# Designing a nanobody against Immunity protein 50

The target is Immunity protein 50 from Actinomycetes, or possibly one domain of it: MADYWDLPGLAEVYFEDSWVLDVIAQPGRVGLDMDIVLRESHPDYRPPAPGEQYCYRRGRLIFAQVRSLSWQDQGAPPATDASGDHDYGSIDEFEVEEGNFTLTGDFGTVRLTSAAPQIVWAPTAGS

The starting nanobody, numbered sequentially along its chain: EVQLVESGGGLVQAGGSLRLSCAASGSTLSIHKNRWYRQAPGKQRELVASITRRGRTSYVDSVKGRFTISRDNAENTLYLQMNSLKPEDTAVYYCWDVDLDGGPNEYWGQGTQVTVSS

A model of the two together, with the target as the first chain:
């Protein structure tokens, strides 16, 4: 068993305090719409905004070439913040074993076999 | 600088119980993830139990129902309650902590010996 920070491109992010905003399952693909904590080592890192502990950037964590999917405890309702925005908390556990991935959080437990995940970042404003 | 210190190991008869404790020296434990590992003589170190930031727990099959990982954030202490001990539980037990702020920084304790006699 390996940790996600050993995967290419994921050493500079921190999923246990990131926000999962949606989980989208499609044939061959699973995406988690997220507000992702950047570590100080990330090239886009900036000091956290006032009142926040971390630097966040919107992006989608994408698993492609999904050959199997099991989603346990699906359907738990999301949390809603004071502005009406929904979230499913963080990714509490992210297990990696030879193309098998298990993600656990308030969205339930998602088990899948796929290509290694990648992050597609949202465009930055004003550029 | 984080240094982890385990305690509570020792010699116990089969069927007995021990409670291991782990605390950070000179700092607090991270609230991100904590684990207990063990290493028996001549074997590789193995994961025993894990607890996440939100308190979700997991265990290796050989200890399920007998061992319980817990964390007391007020006391800044990680625990492993070991019940119904067997000779095959004999090992050095290691506390593990990870600080995920600023980078994944893993910290290990020096280990505590647990010996279960038949």
């Amino acid at each position: 068993m390996a940790d996600y920070w050993d995967l290419p491109g994921l050493a500079e992010v921190y999923f246990e305090d990131s926000w999962v905003l949606d989980v989208i399952a499609q044939p061959g693909r699973v995406g988690l719409d997220m507000d992702i904590v950047l570590r100080e080592s990330h090239p886009d890192y900036r000091p956290p905004a006032p009142g926040e502990q971390y630097c966040y950037r919107r992006g989608r964590l994408i698993f492609a070439q999904v050959r199997s999917l099991s989603w346990q405890d699906q359907g738990a309702p999301p949390a809603t913040d004071a502005s009406g925005d929904h979230d499913y908390g963080s990714i509490d556990e992210f297990e990696v074993e030879e193309g098998n991935f298990t993600l656990t959080g308030d969205f339930g437990t998602v088990r899948l076999t796929s290509a290694a995940p990648q992050i597609v970042w949202a465009p930055t404003a004003g550029s | 600088e984080v240094q982890l210190v385990e305690s509570g190991g020792g010699l116990v008869q089969a069927g007995g119980s021990l409670r291991l404790s782990c605390a950070a020296s000179g700092s607090t434990l991270s609230i991100h993830k904590n684990r207990w590992y063990r290493q028996a003589p001549g074997k590789q170190r193995e994961l025993v139990a894990s607890i996440t930031r939100r308190g979700r727990t997991s265990y290796v099959d050989s200890v399920k129902g007998r061992f319980t990982i817990s964390r007391d954030n007020a006391e800044n202490t990680l625990y492993l309650q070991m019940n119904s001990l067997k000779p095959e539980d004999t090992a050095v037990y290691y506390c593990w902590d990870v600080d995920l702020d600023g980078g994944p920084n893993e910290y290990w304790g020096q280990g505590t010996q647990v010996t279960v006699s038949s």

Every structure and outcome here comes from computation, not measurement.

## 1. E106->F

In the binder's CDR3, E106 lies near the target's D3, another negative charge. Does E106->F help?

The predicted effect is negative, and no reliable binding pose emerges. Phenylalanine removes the charge, but its ring may fit poorly here.

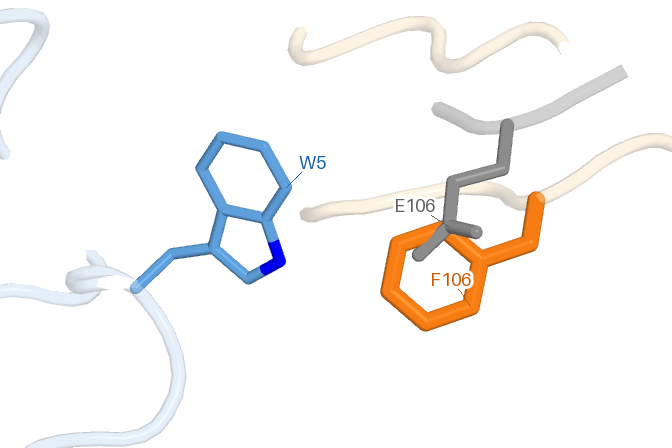
E106->F beside the target's W5, with the old side chain gray, the new one orange and target residues blue. Each close-up shows one of several predicted models, with close polar atoms joined by dashes; the description keeps to bonds found in a majority of the models.

## 2. L100->E

The binder's L100, also in CDR3, rests against the target's Y14 and R39 and hydrogen-bonds to R39 through the backbone. Could L100->E suit that arginine neighbor?

The predicted effect is negative, leaving the pose uncertain. A charged group probably cannot replace leucine's nonpolar packing.

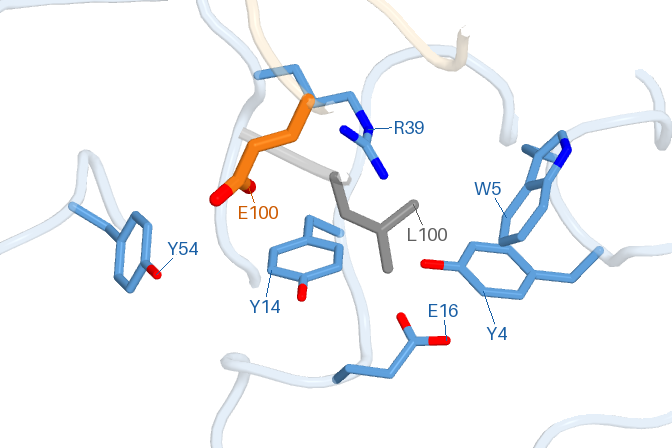
L100->E with the target's W5, Y14, E16 and R39.

## 3. R56->K

In CDR2, R56 packs against the target's D92 and forms salt bridges with D92 and D106. What does R56->K do?

Its predicted effect is positive, making this the best design so far. Lysine keeps all these contacts, and the binder's framework L47 now touches the target's E95. The smaller charged tip may let the nanobody settle differently.

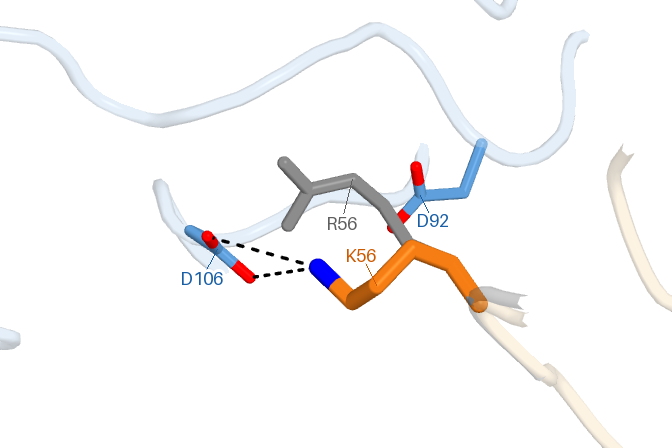
R56->K with the target's D92 and D106, the old binder superimposed on the new pose.

## 4. T52->N

T52 in CDR2 nestles against the target's E16 and D92. Can T52->N supply a different polar group?

The predicted effect is strongly negative, with no dependable pose. Asparagine's longer amide may not fit where threonine does.

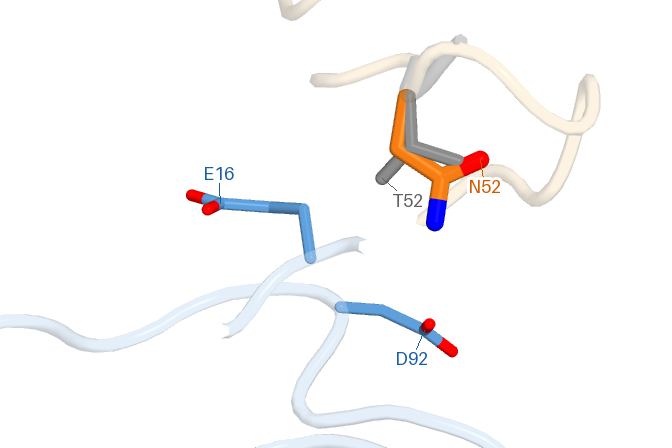
T52->N, overlaid on the earlier pose, with the target's E16 and D92.

## 5. E106->V

The binder's E106, still near the target's D3, now also touches its W5. How does E106->V fare?

The predicted effect is positive, and valine joins K56 in the best design so far. It touches W5 without repelling D3. Since phenylalanine also removed the charge, valine's compact size probably matters too.

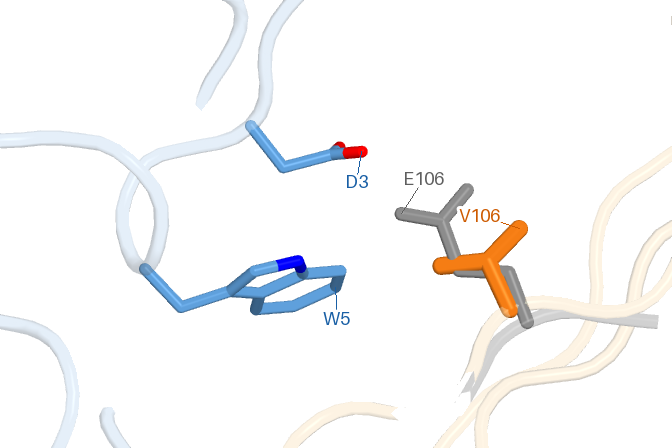
E106->V with the target's D3 and W5.

## 6. L100->T

The binder's L100 now lies against the target's W5 and Y14, keeping its backbone bond to R39. Is L100->T tolerated?

A large negative effect is predicted, and the pose becomes unreliable. Threonine is probably too short and polar to cover both rings.

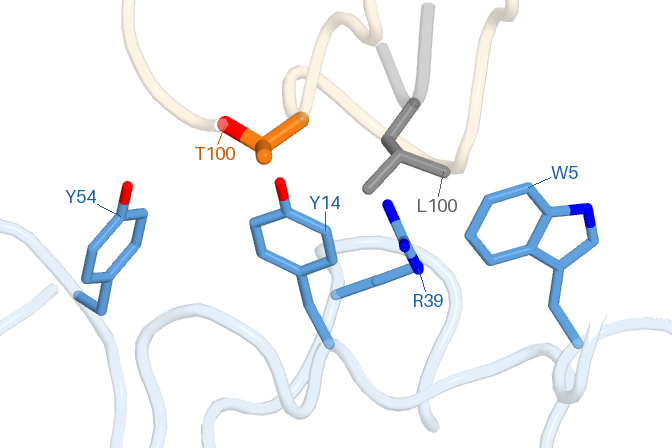
L100->T with the target's W5, Y14 and R39.

## 7. L100->Y

What if L100->Y sets a ring against the target's W5 and Y14 in leucine's place?

The predicted effect is neutral, so leucine stays. Tyrosine preserves the packing and the backbone bond to R39, and adds hydrogen bonds to the target's Y4 and E16. The binder's H32 also gains one to the target's Y14. These bonds may merely replace ones made with water.

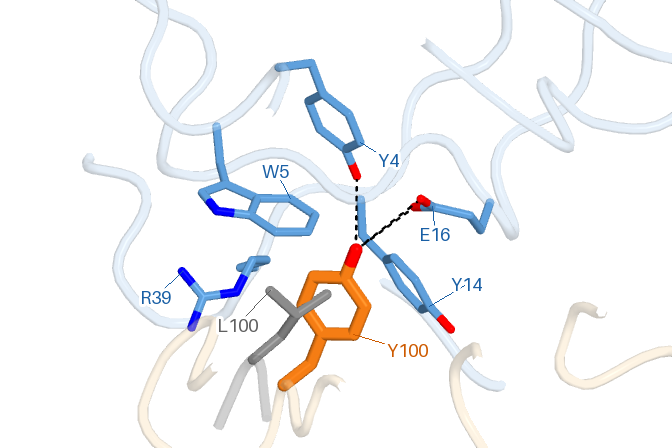
L100->Y with the target's Y4, W5, Y14, E16 and R39.

## 8. L100->G

L100->G removes the side chain touching the target's W5 and Y14. Is the backbone bond to R39 enough?

The predicted effect is sharply negative, and no convincing pose remains. Glycine gives up the packing and may loosen the loop.

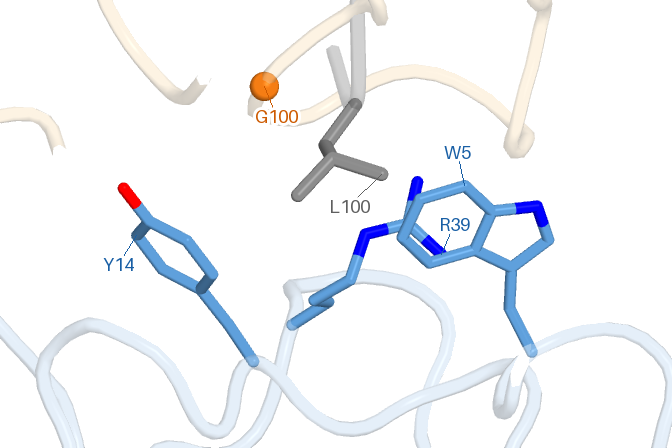
L100->G, overlaid on the earlier pose, with the target's W5, Y14 and R39.

## 9. R53->N

R53 in CDR2 forms a salt bridge with the target's D17. What follows when R53->N removes the charge?

A positive effect is predicted, and N53 is carried forward in the best design so far. Asparagine hydrogen-bonds to D17 instead. That exchange alone does not explain the gain, though a shorter side chain may be easier to accommodate.

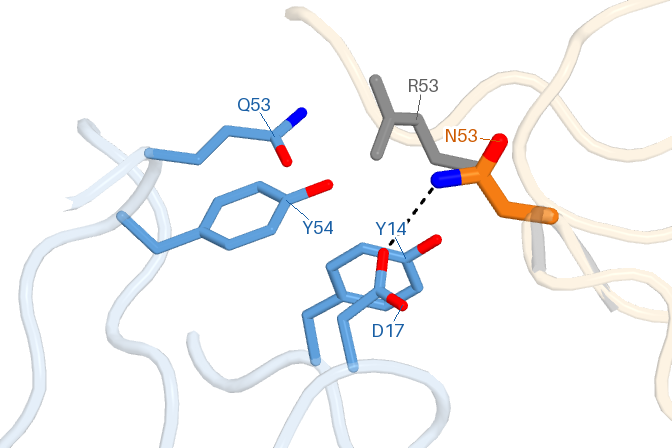
R53->N with the target's Y14, D17, Q53 and Y54.

## 10. W96->H

W96 in CDR3 leans on the target's W5. Will the smaller ring of W96->H serve?

The predicted effect is strongly negative, and the nanobody cannot be placed with confidence. Histidine, being more polar, likely offers too little hydrophobic surface.

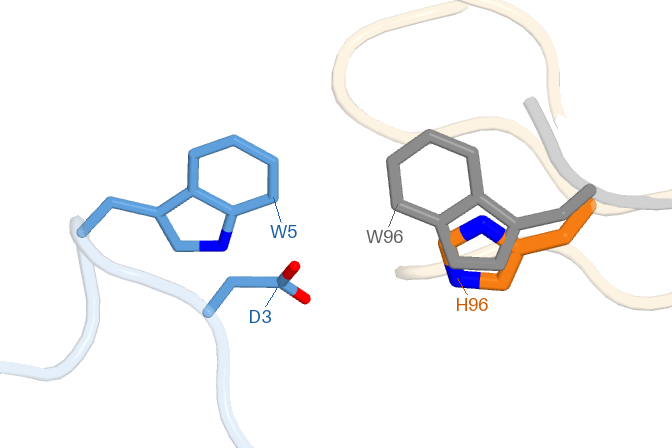
W96->H, overlaid on the earlier pose, with the target's D3 and W5.

## 11. G102->S

G102 in CDR3 only grazes the target's R39. Does G102->S matter?

It has a negative predicted effect. Serine makes equally slight contact, so the interface offers no explanation. The loop may need glycine's backbone freedom.

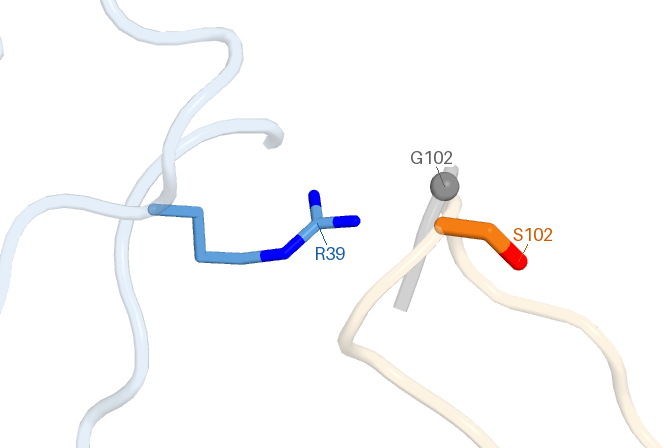
G102->S beside the target's R39.

## 12. R54->Y

R54 in CDR2 touches the target's D17 and W19, forms a salt bridge with D17, and hydrogen-bonds to S90 and the D17 backbone. Can R54->Y stand in?

Here the predicted effect is heavily negative. Tyrosine still touches D17 and gains a hydrogen bond to the target's Q53, but loses the rest. That network probably depends on arginine's charge and multiple hydrogen-bond donors.

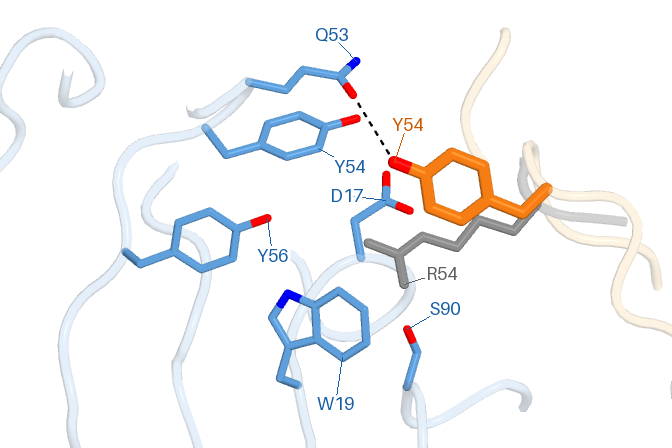
R54->Y with the target's D17, W19, Q53 and S90.

## 13. T52->V

T52->V keeps the shape of the binder residue lying against the target's E16 and D92, but swaps its hydroxyl for a methyl. Is shape sufficient?

The negative effect predicted is large. Valine touches both acids, while the binder's framework R45 loses contact with the target's M1. Taken with asparagine's result, this suggests the site needs both threonine's compactness and its polarity.

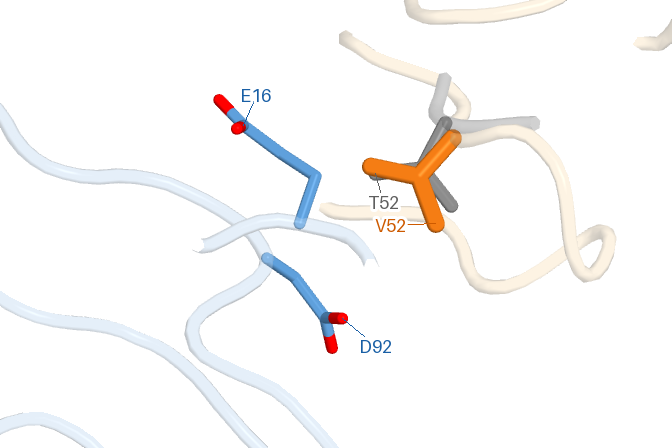
T52->V with the target's E16 and D92.

## 14. P104->S

P104 in CDR3 sits against the target's W5. What comes of P104->S?

The predicted effect is strongly negative, although serine still touches W5 and adds a hydrogen bond to the target's R39. The contacts do not account for this; proline's rigidity may hold the loop in shape.

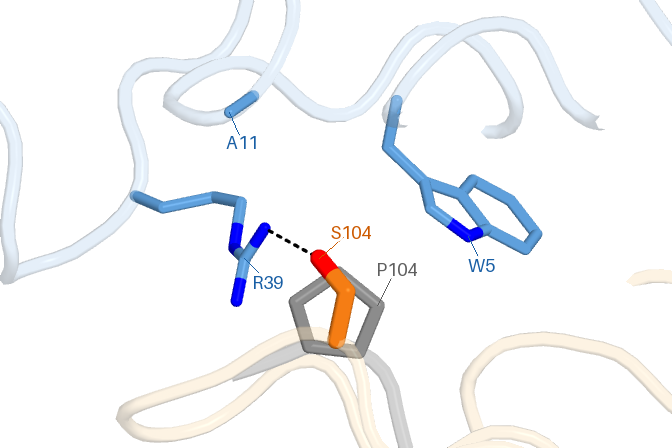
P104->S with the target's W5, A11 and R39.

## 15. T52->R

The binder's T52 touches two target acids, E16 and D92. Would T52->R benefit from their charge?

This substitution has a large negative predicted effect and yields no trustworthy pose. Arginine is probably too bulky, whatever its charge offers.

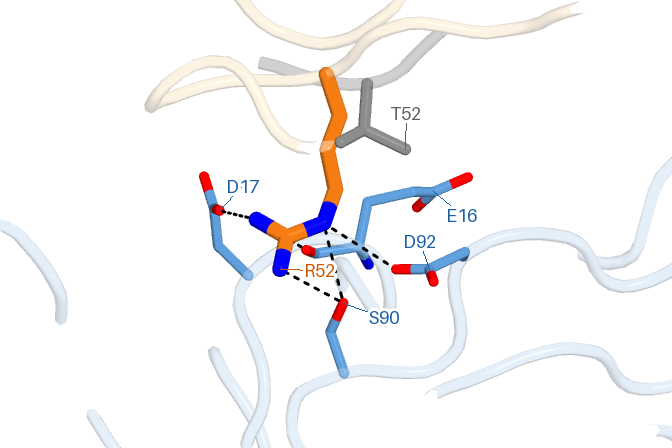
T52->R, overlaid on the earlier pose, with the target's E16, D17, S90 and D92.

## 16. S50->E

S50 in CDR2 hydrogen-bonds to the target's E93. How is S50->E received?

The predicted effect is severely negative, with the pose left in doubt. Glutamate likely crowds the site and repels E93.

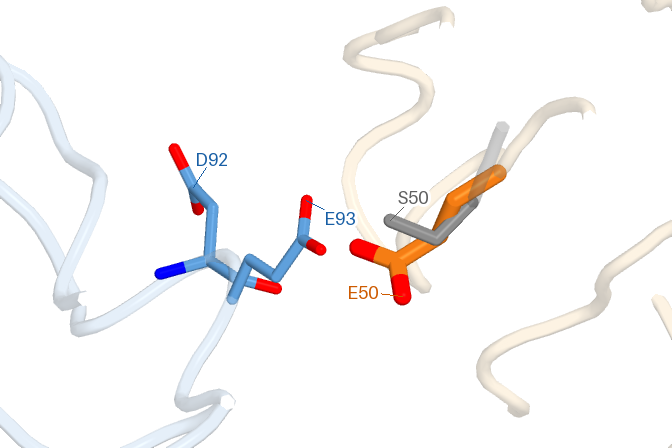
S50->E, overlaid on the earlier pose, with the target's D92 and E93.

## What this target wants

The best candidate overall carries R56->K, E106->V and R53->N: EVQLVESGGGLVQAGGSLRLSCAASGSTLSIHKNRWYRQAPGKQRELVASITNRGKTSYVDSVKGRFTISRDNAENTLYLQMNSLKPEDTAVYYCWDVDLDGGPNVYWGQGTQVTVSS

It is predicted to do far better than the start, with moderate confidence in its modelled interface.

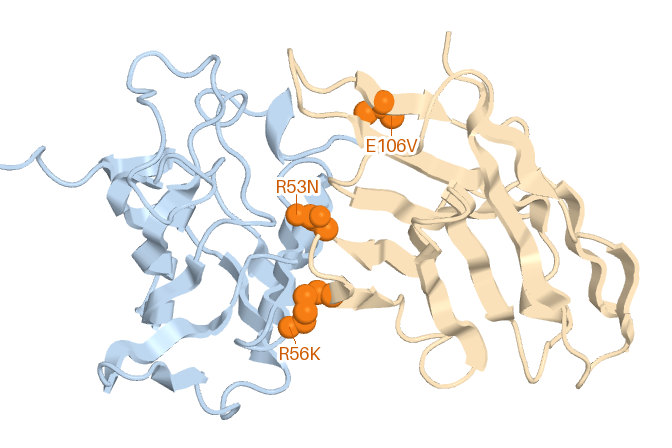
The final complex, target pale blue and binder pale orange, with the substituted side chains as orange spheres.

The predictions favor two kinds of chemistry. Around the target's W5 and Y14, they favor hydrophobic packing from CDR3: tryptophan at binder position 96, a large uncharged residue such as leucine or tyrosine at 100, and proline at 104. Glycine is preferred to serine at 102, and valine to glutamate or phenylalanine at 106.

Against the target's acids, they favor precisely sized polar groups in CDR2: serine at 50 for E93, threonine at 52 for E16 and D92, asparagine at 53 and arginine at 54 for D17, and lysine at 56 for D92 and D106. The binder's K33 and R35 add salt bridges to this acidic surface, but were not varied.

The predictions disfavor acidic residues facing the target's D3 or E93, smaller side chains at binder positions 96 and 100, and every replacement tried for T52. Extra hydrogen bonds alone bring no assured gain: fit appears to matter as much as charge.